# Designing an antibody Fv against an MRH domain of the cation-independent mannose-6-phosphate receptor

An aspartate in a short loop between two strands is the landmark of this site on an MRH domain of the human cation-independent mannose-6-phosphate receptor. In the starting design, VH gathers around that loop while VL lies across neighbouring strands. All structures and binding effects described here come from computation, and none has been measured.

Target sequence: KTCSLSGEQQDVSIDLTPLAQSGGSSYISDGKEYLFYLNVCGETEIQFCNKKQAAVCQVKKSDTSQVKAAGRYHNQTLRYSDGDLTLIYFGGDECSSGFQRMSVINFECNKTAGNDGKGTPVFTGEVDCTYFFTWDTEYACVK

Starting Fv: VH: QVQLQESGPGLVKPSETLSLTCTVSGFSISIYDWHWVRQAPGKGLEWLGVIDYSRITNYNTPFTSRLTISVDTSKNQFSLKLSSVTAADTAVYYCARLSMQGRSHWGQGTLVTVSS VL: EIVLTQSPDFQSVTPKEKVTITCRASQSVEVFLHWYQQKPDQSPKLLIKHVSFLLSGIPSRFSGSGSGTDFTLTINSLEAEDAATYYCQQSFDLQTTFGQGTKLEIK

In silico complex, binder last:
Amino acid sequence: KTCSLSGEQQDVSIDLTPLAQSGGSSYISDGKEYLFYLNVCGETEIQFCNKKQAAVCQVKKSDTSQVKAAGRYHNQTLRYSDGDLTLIYFGGDECSSGFQRMSVINFECNKTAGNDGKGTPVFTGEVDCTYFFTWDTEYACVK
Amino acid sequence: QVQLQESGPGLVKPSETLSLTCTVSGFSISIYDWHWVRQAPGKGLEWLGVIDYSRITNYNTPFTSRLTISVDTSKNQFSLKLSSVTAADTAVYYCARLSMQGRSHWGQGTLVTVSS
Amino acid sequence: EIVLTQSPDFQSVTPKEKVTITCRASQSVEVFLHWYQQKPDQSPKLLIKHVSFLLSGIPSRFSGSGSGTDFTLTINSLEAEDAATYYCQQSFDLQTTFGQGTKLEIK
């Protein structure tokens, strides 16, 4: 549960700290009915997400007063499996089904990513208040 | 083009050790997770275990005392050893690359018969 | 160990009809549930990942739904080529597991 990972025998070392946003800045991912504000290694600092303790903050496009934590920073798992780096933020605001919102971010290595190598998260879909994202970034490259 | 190919003896005597090798082509074995899955004739898929990128293994509980999975990076291969086999271990054995993200690559499978 | 129980074990189905296969997990696997198709003498083929996301090349007559412990694979308007055994698989736990399988035959 850290912003970084190291493998013992495979010399796998990943540090997501360079992706962290501060000063009221956030990554934005465009969903169909919602906008998602994301941070890594910290909570989203966008004003209307304040006090949500969210790492992923969901805002309805048609009514920006409707704001949900789609995963909280202090409820996270960072896992490297099969060459994929996955960050899960869970324990978000409860859905009508009773399921707590969560976000699954799959990072992909891209040494030519835009945004000064940081890339940007892209919303890819939702299953019962679990939100999936892909994020091409140079900071997901091993070594 | 990722390809996985199982190899090893098709016949093993009871009480001996079943030994199989999976050769991987199309990319390096070093940073991925590698699985073994078997299927007895007419039966379902049974996950045996995995070796991860850090060389840590996780085995299906009934096999923890008999199963060894290892990696040989110089040959781009990973291996299965199952000791003290019985007729119940007769199955098609698959090597596979499986992930939480739904990645799924399988070898063609090799039948191993345990017979006295 | 997370046990996945499929229903039915076997089904004989008329072409063009709708088929529903269920998978029940012994504890929540959230959305980390996948569906495989296996034809005789072939390796399993992944159809659907994360409950409902069809892989490239999979016909749209296949769909998945569910979450938590109860999941469904649906084949709308069955084709002859869909005769196969279907498995659910969970990747929530490091000790991944498969359901026991559901064999579909065309009659």
């Amino acid at each position: 549960k850290t912003c970084s990972l190291s493998g013992e025998q495979q010399d796998v070392s990943i540090d997501l700290t360079p992706l962290a946003q501060s000063g009221g800045s956030s990554y934005i991912s465009d969903g169909k009915e919602y906008l998602f504000y994301l941070n890594v290694c910290g909570e989203t600092e966008i004003q209307f997400c304040n006090k949500k303790q969210a790492a992923v903050c969901q805002v309805k496009k048609s009514d920006t007063s409707q704001v949900k934590a789609a995963g909280r920073y202090h409820n996270q798992t960072l896992r490297y499996s099969d060459g994929d780096l996955t960050l899960i933020y869970f324990g978000g605001d409860e859905c009508s089904s009773g399921f707590q919102r969560m976000s699954v971010i799959n990072f992909e290595c891209n040494k030519t990513a835009g945004n000064d190598g940081k890339g940007t998260p892209v919303f890819t879909g939702e299953v019962d208040c679990t939100y999936f994202f892909t994020w091409d970034t140079e900071y997901a490259c091993v070594k | 083009q990722v390809q996985l190919q199982e190899s090893g003896p098709g016949l093993v005597k009871p009480s001996e050790t079943l030994s199989l090798t999976c050769t991987v082509s199309g990319f390096s074995i070093s940073i991925y997770d590698w699985h073994w899955v078997r299927q007895a004739p007419g039966k379902g898929l049974e996950w045996l275990g995995v070796i991860d990128y850090s060389r840590i293994t996780n085995y299906n509980t009934p096999f923890t005392s008999r199963l060894t999975i290892s990696v040989d990076t110089s040959k781009n291969q990973f291996s299965l050893k199952l000791s003290s086999v019985t007729a119940a271990d007769t199955a098609v054995y698959y090597c596979a690359r499986l992930s939480m993200q739904g990645r799924s690559h399988w070898g063609q499978g090799t039948l191993v018969t345990v017979s006295s | 160990e997370i046990v996945l129980t499929q229903s039915p074990d076997f089904q004989s189905v008329t072409p063009k009809e709708k088929v529903t296969i269920t998978c029940r997990a012994s504890q929540s696997v959230e959305v980390f549930l996948h569906w495989y198709q296996q034809k005789p003498d072939q390796s399993p083929k992944l159809l659907i990942k994360h409950v409902s996301f069809l892989l490239s090349g999979i016909p749209s007559r296949f769909s998945g739904s569910g979450s938590g412990t109860d999941f469904t694979l649906t084949i709308n308007s069955l084709e002859a080529e869909d005769a196969a055994t279907y498995y659910c698989q969970q990747s929530f736990d490091l000790q991944t597991t498969f359901g026991q399988g559901t064999k579909l035959e065309i009659k």

Numbering runs sequentially along each chain rather than by an antibody scheme. Binder residues are marked VH or VL, and unmarked ones, such as the landmark Asp82, belong to the target. Each mutant is built on and compared with the baseline, the best design so far.

## CDR-H3 and the strands around Asp84

The first mutant puts arginine in place of VH Gln101, which rests against Asp84 and Asn106 and hydrogen-bonds to Thr86. Computed binding goes up slightly, and the edit enters the baseline. Arginine forms salt bridges with Asp84 and Glu108, and hydrogen-bonds to Asn106 and the backbone of Leu85 and Phe107. Its long, positive side chain probably suits this acidic patch.

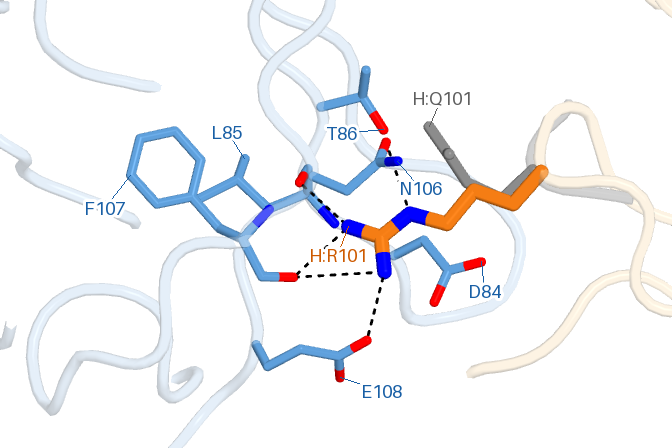
Arginine (orange) in place of VH Gln101 (gray), with target residues including Asp84, Thr86, Asn106 and Glu108 in blue. In every panel, a dashed line is a polar contact in that particular model; only those that persist from model to model count as bonds in the text.

Lysine in place of VH Arg101 alters the residue making those salt bridges and hydrogen bonds. Computed binding goes down sharply, so arginine stays. Lysine keeps the salt bridges and the bond to Phe107 but loses the bonds to Leu85 and Asn106. Charge alone seems insufficient: arginine's flat guanidinium group can donate hydrogen bonds over a wider span.

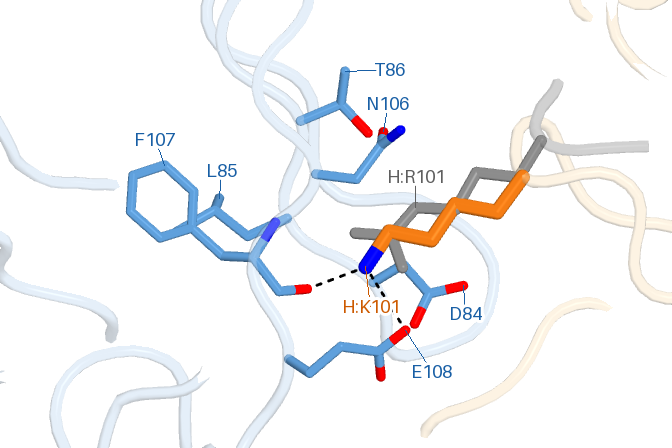
Lysine in place of VH Arg101, with target Asp84, Leu85, Asn106, Phe107 and Glu108.

## CDR-L1 at Met102

Leucine goes in place of VL Glu30, which lies against Met102. Computed binding goes up, and leucine is carried forward. It touches the same methionine, while VL Ser67 loses contact with Asp128. A nonpolar side chain is probably a better neighbour for methionine than a carboxylate, which is costly to shield from water.

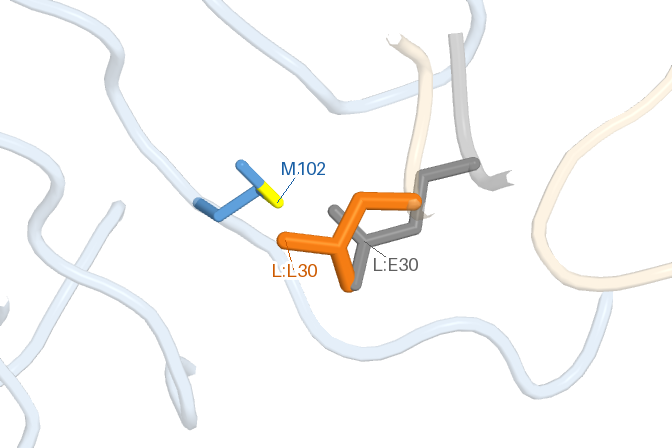
Leucine in place of VL Glu30, beside target Met102.

## The Asp82 loop and CDR-L3

With lysine in place of VH Arg97, the edit falls on a CDR-H3 residue that touches Asp82 and forms a salt bridge with it. The result is a large drop in computed binding. The salt bridge survives, but VH Asp33 loses its hydrogen bonds with Asp82 and engages Ser81. Arginine may help hold the loop in position for its other partners.

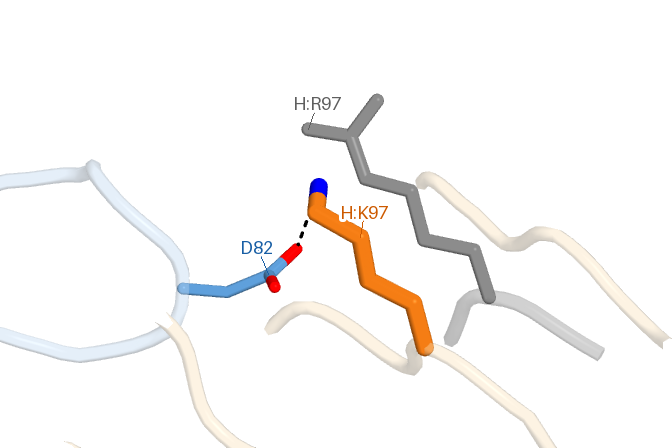
Lysine in place of VH Arg97, beside target Asp82.

In CDR-L3, tyrosine is tried in place of VL Phe92, whose backbone hydrogen-bonds to Arg79. Computed binding holds about level, and the baseline keeps phenylalanine. The bond persists, as suits a contact made by the main chain, although VL Val31 and VL Phe53 lose some packing.

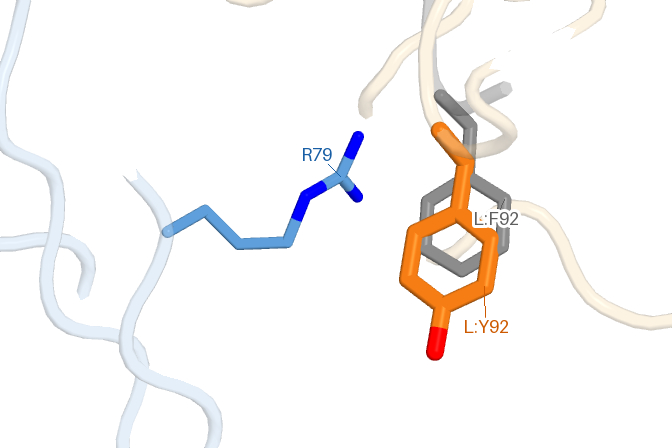
Tyrosine in place of VL Phe92, beside target Arg79.

The next mutant has histidine in place of VH Asp33, a CDR-H1 residue that makes backbone-mediated hydrogen bonds with Asp82 despite their like charges. Computed binding goes down steeply. The complex cannot be modelled reliably, so the idea that the ring crowds the loop remains a guess.

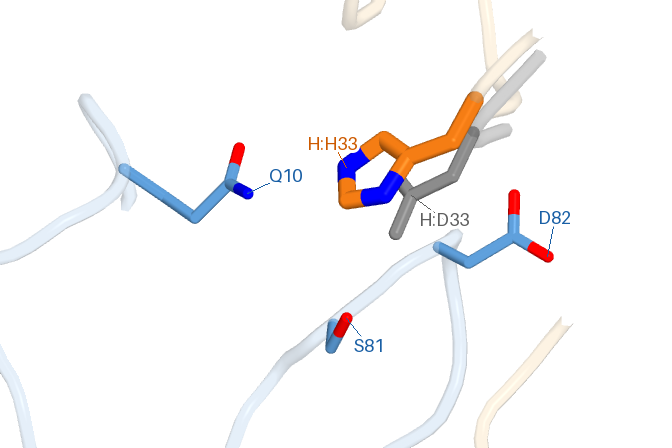
Histidine in place of VH Asp33, with target Gln10, Ser81 and Asp82.

Arginine in place of VL Gln95 changes a CDR-L3 position with no lasting target contact. A slight rise in computed binding brings it into the baseline. The arginine finds no steady partner either. VL Ser67 regains a hydrogen bond to Asp128, but the contacts do not clearly explain the gain.

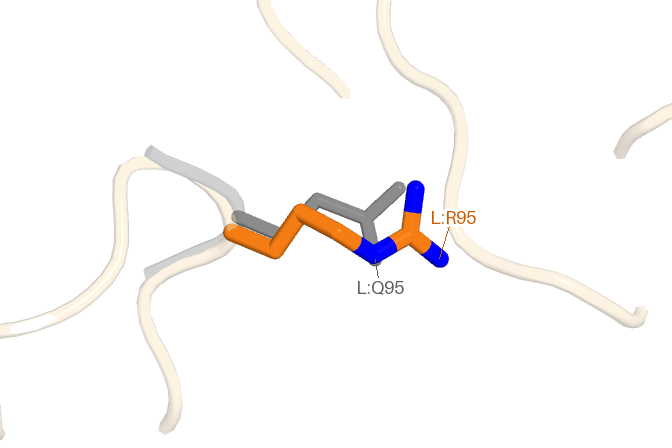
Arginine in place of VL Gln95, with no target residue near enough to draw.

## CDR-H3 and the acidic patch

Lysine is tried in place of VH Arg103, which forms salt bridges with Asp82 and Asp84. Computed binding goes down. Lysine pairs only with Asp84, suggesting that the broader arginine tip is needed to span these aspartates.

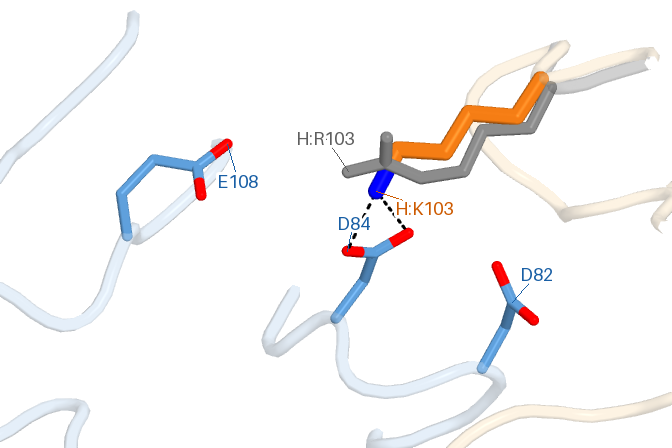
Lysine in place of VH Arg103, with target Asp82, Asp84 and Glu108.

The current baseline also receives lysine in place of VH Arg101, which still pairs with Asp84 and Glu108 and bonds to the backbone of Leu85 and Phe107. Once more, computed binding falls a long way. The salt bridges remain while those backbone bonds disappear, again pointing to hydrogen bonding as the difference.

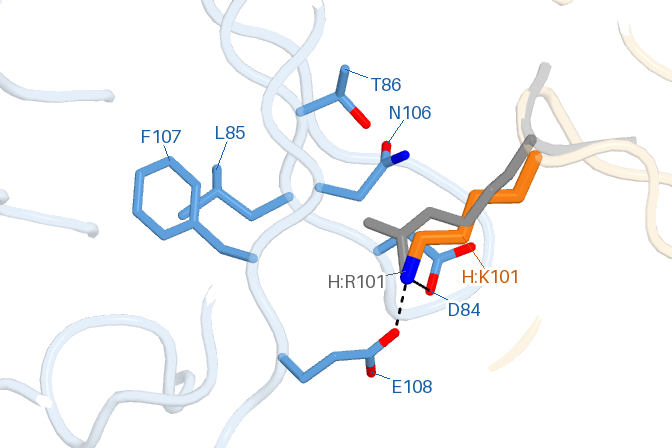
Lysine in place of VH Arg101, with target Asp84, Leu85, Phe107 and Glu108.

## CDR-H2 and CDR-L2 on the flanks

Threonine in place of VH Tyr53 removes a CDR-H2 ring that leans on Val12 and Tyr80. Computed binding is essentially unchanged, and tyrosine stays. Threonine only grazes Gln10, Tyr80 and Gly83, so the ring's packing appears dispensable.

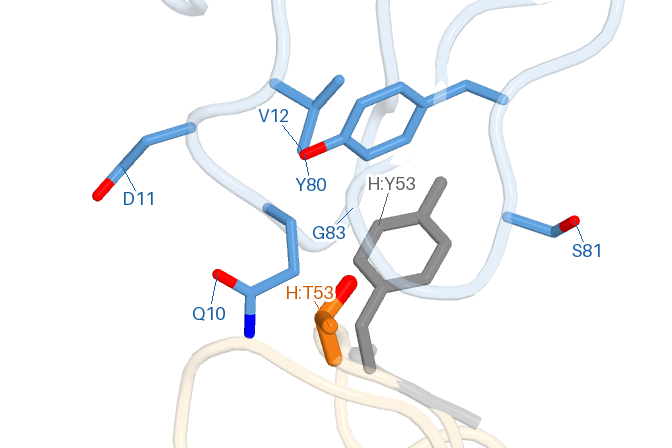
Threonine in place of VH Tyr53, with target Gln10, Val12, Tyr80 and Gly83.

In CDR-L2, leucine goes in place of VL Ser52, which just brushes Val127. Computed binding probably goes down, and the edit is left behind. Leucine does settle against Val127, but VH Arg103 loses its salt bridge with Asp82. Extra bulk here may disturb the fit elsewhere.

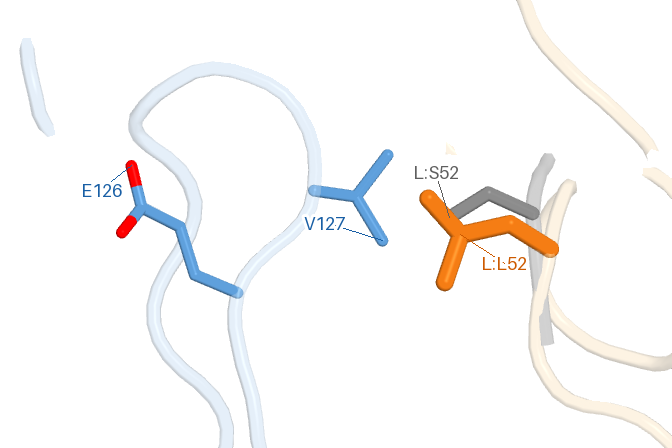
Leucine in place of VL Ser52, with target Glu126 and Val127.

## CDR-H1 and CDR-L1

Another mutant carries arginine in place of VH Tyr32, which sits against Asp82 and Gly83. Computed binding edges up, making this the baseline. Arginine touches Asp82 without forming a salt bridge, so the small gain may reflect looser attraction to the acidic loop.

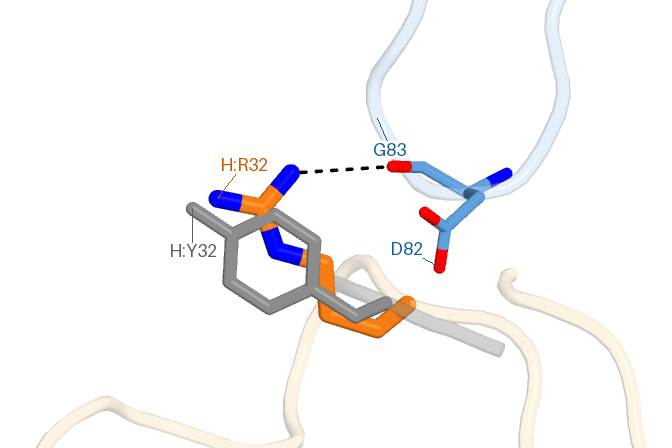
Arginine in place of VH Tyr32, with target Asp82 and Gly83.

Glutamate is put in place of VL Val31, which nestles among Val127, Thr130 and Phe132. Computed binding drops heavily. No dependable binding pose emerges, but a plausible cause is the cost of pressing a charge onto this largely nonpolar surface.

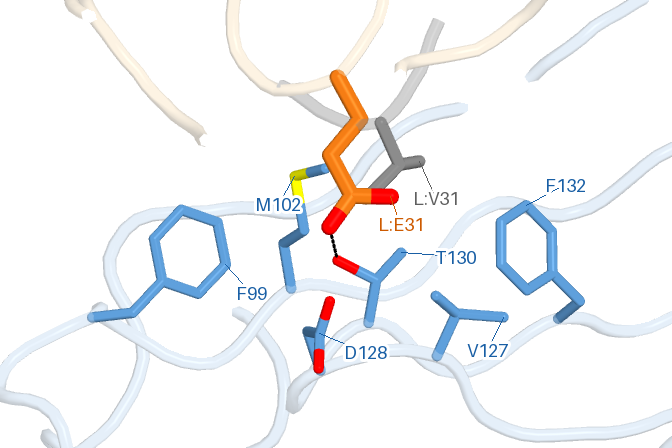
Glutamate in place of VL Val31, with target Val127, Asp128, Thr130 and Phe132.

## CDR-H3 at Asp84 and Asp82

Glutamine in place of VH Arg101 restores the starting residue where arginine engages Asp84, Glu108, Thr86 and nearby backbone. This takes computed binding down. Glutamine hydrogen-bonds to Thr86 and Asn106 but lacks the salt bridges and backbone bonds, and VH Arg103 no longer pairs with Asp82. Since lysine costs more than neutral glutamine, charge seems useful here only with the right hydrogen-bonding shape.

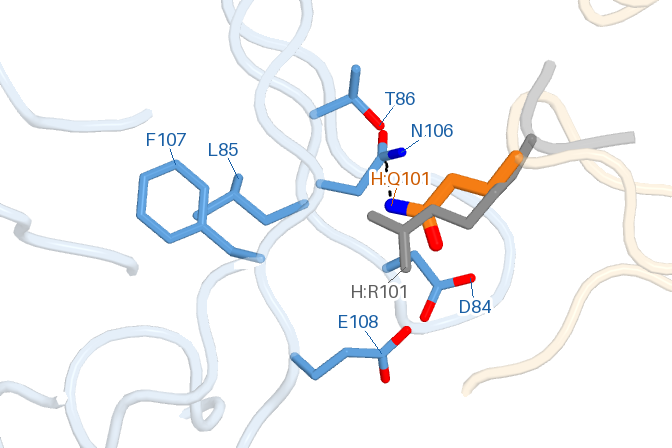
Glutamine in place of VH Arg101, with target Asp84, Thr86, Asn106 and Glu108.

Histidine goes in place of VH Arg97, a salt-bridge partner of Asp82. Computed binding goes down. Histidine still touches Asp82, with a hydrogen bond replacing the salt bridge. Lysine keeps that bridge yet loses more, so arginine's reach and shape probably matter beyond its charge.

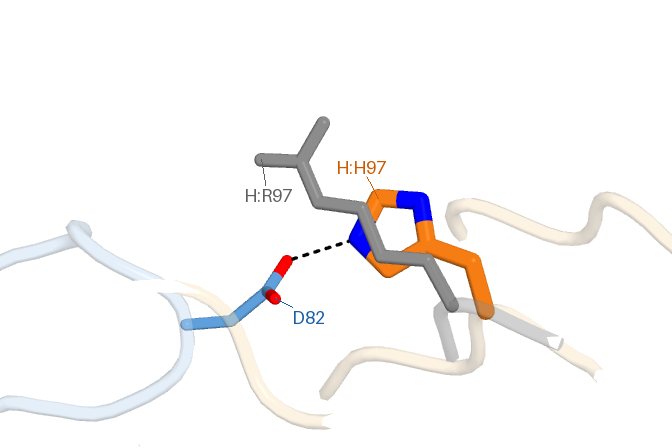
Histidine in place of VH Arg97, beside target Asp82.

## CDR-L2 at Phe132

Histidine in place of VL Phe53 swaps the ring that covers Gly125, Val127 and Phe132. Computed binding falls. Histidine makes no persistent contact, and VL His50 also parts from Phe132. The smaller, more polar ring is probably a poorer match for this hydrophobic patch.

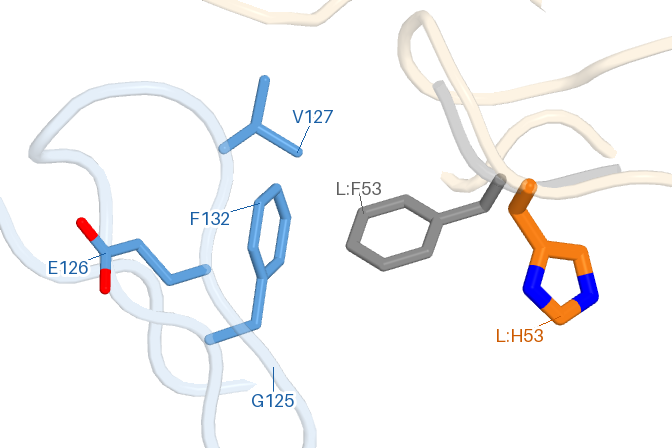
Histidine in place of VL Phe53, with target Gly125, Glu126, Val127 and Phe132.

## CDR-H1 at the Asp82 loop

Threonine is tried in place of VH Asp33, which touches Ser81 and hydrogen-bonds with Asp82. Computed binding stays about the same, and aspartate is retained. The Fv shifts, however: threonine meets Tyr80 and bonds to the Gly83 backbone, while VH Arg32 and VH Arg97 lose their packing against Asp82. The level result may therefore reflect an alternative fit, and does not show that the side chains are interchangeable.

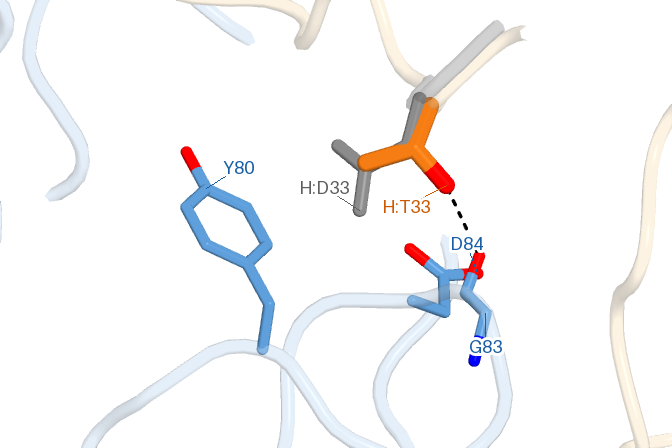
Threonine in place of VH Asp33, with the old binder laid onto the new pose beside target Tyr80, Gly83 and Asp84.

## The whole interface

The best design has arginine in place of VH Tyr32, VH Gln101 and VL Gln95, and leucine in place of VL Glu30. Its computed binding is far above that of the start, and its interface is predicted with confidence.

Final Fv: VH: QVQLQESGPGLVKPSETLSLTCTVSGFSISIRDWHWVRQAPGKGLEWLGVIDYSRITNYNTPFTSRLTISVDTSKNQFSLKLSSVTAADTAVYYCARLSMRGRSHWGQGTLVTVSS VL: EIVLTQSPDFQSVTPKEKVTITCRASQSVLVFLHWYQQKPDQSPKLLIKHVSFLLSGIPSRFSGSGSGTDFTLTINSLEAEDAATYYCQQSFDLRTTFGQGTKLEIK

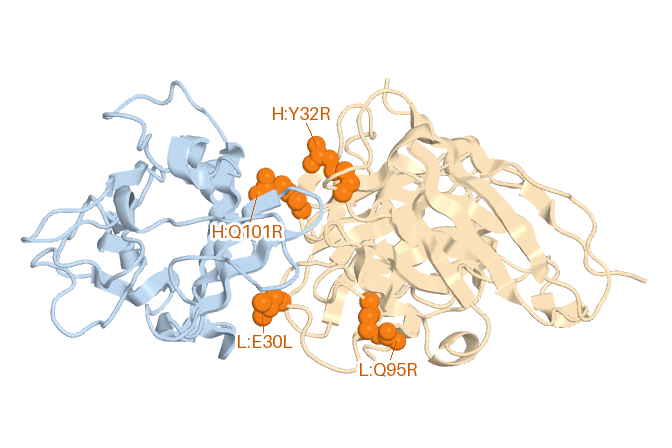
The final complex, with the target pale blue, the binder pale orange and side chains that differ from the start as orange spheres.

## What the site asks of a binder

The predictions favor arginine facing the acidic patch of Asp82, Asp84 and Glu108. VH Arg97, VH Arg101 and VH Arg103 carry this side of the interface. Arginine adds a little at VH position 32 and, for unclear reasons, at VL position 95.

Across the neighbouring strands they favor nonpolar side chains: VL Leu30 on Met102, and VL Val31 and VL Phe53 on Val127 and Phe132. VH Tyr53 and VL Phe92 each tolerate the one replacement tried.

To preserve computed binding, avoid lysine at any of those CDR-H3 arginines, glutamine at VH position 101, and glutamate at VL position 31. Histidine is disfavored at VH positions 33 and 97 and VL position 53, as leucine probably is at VL position 52.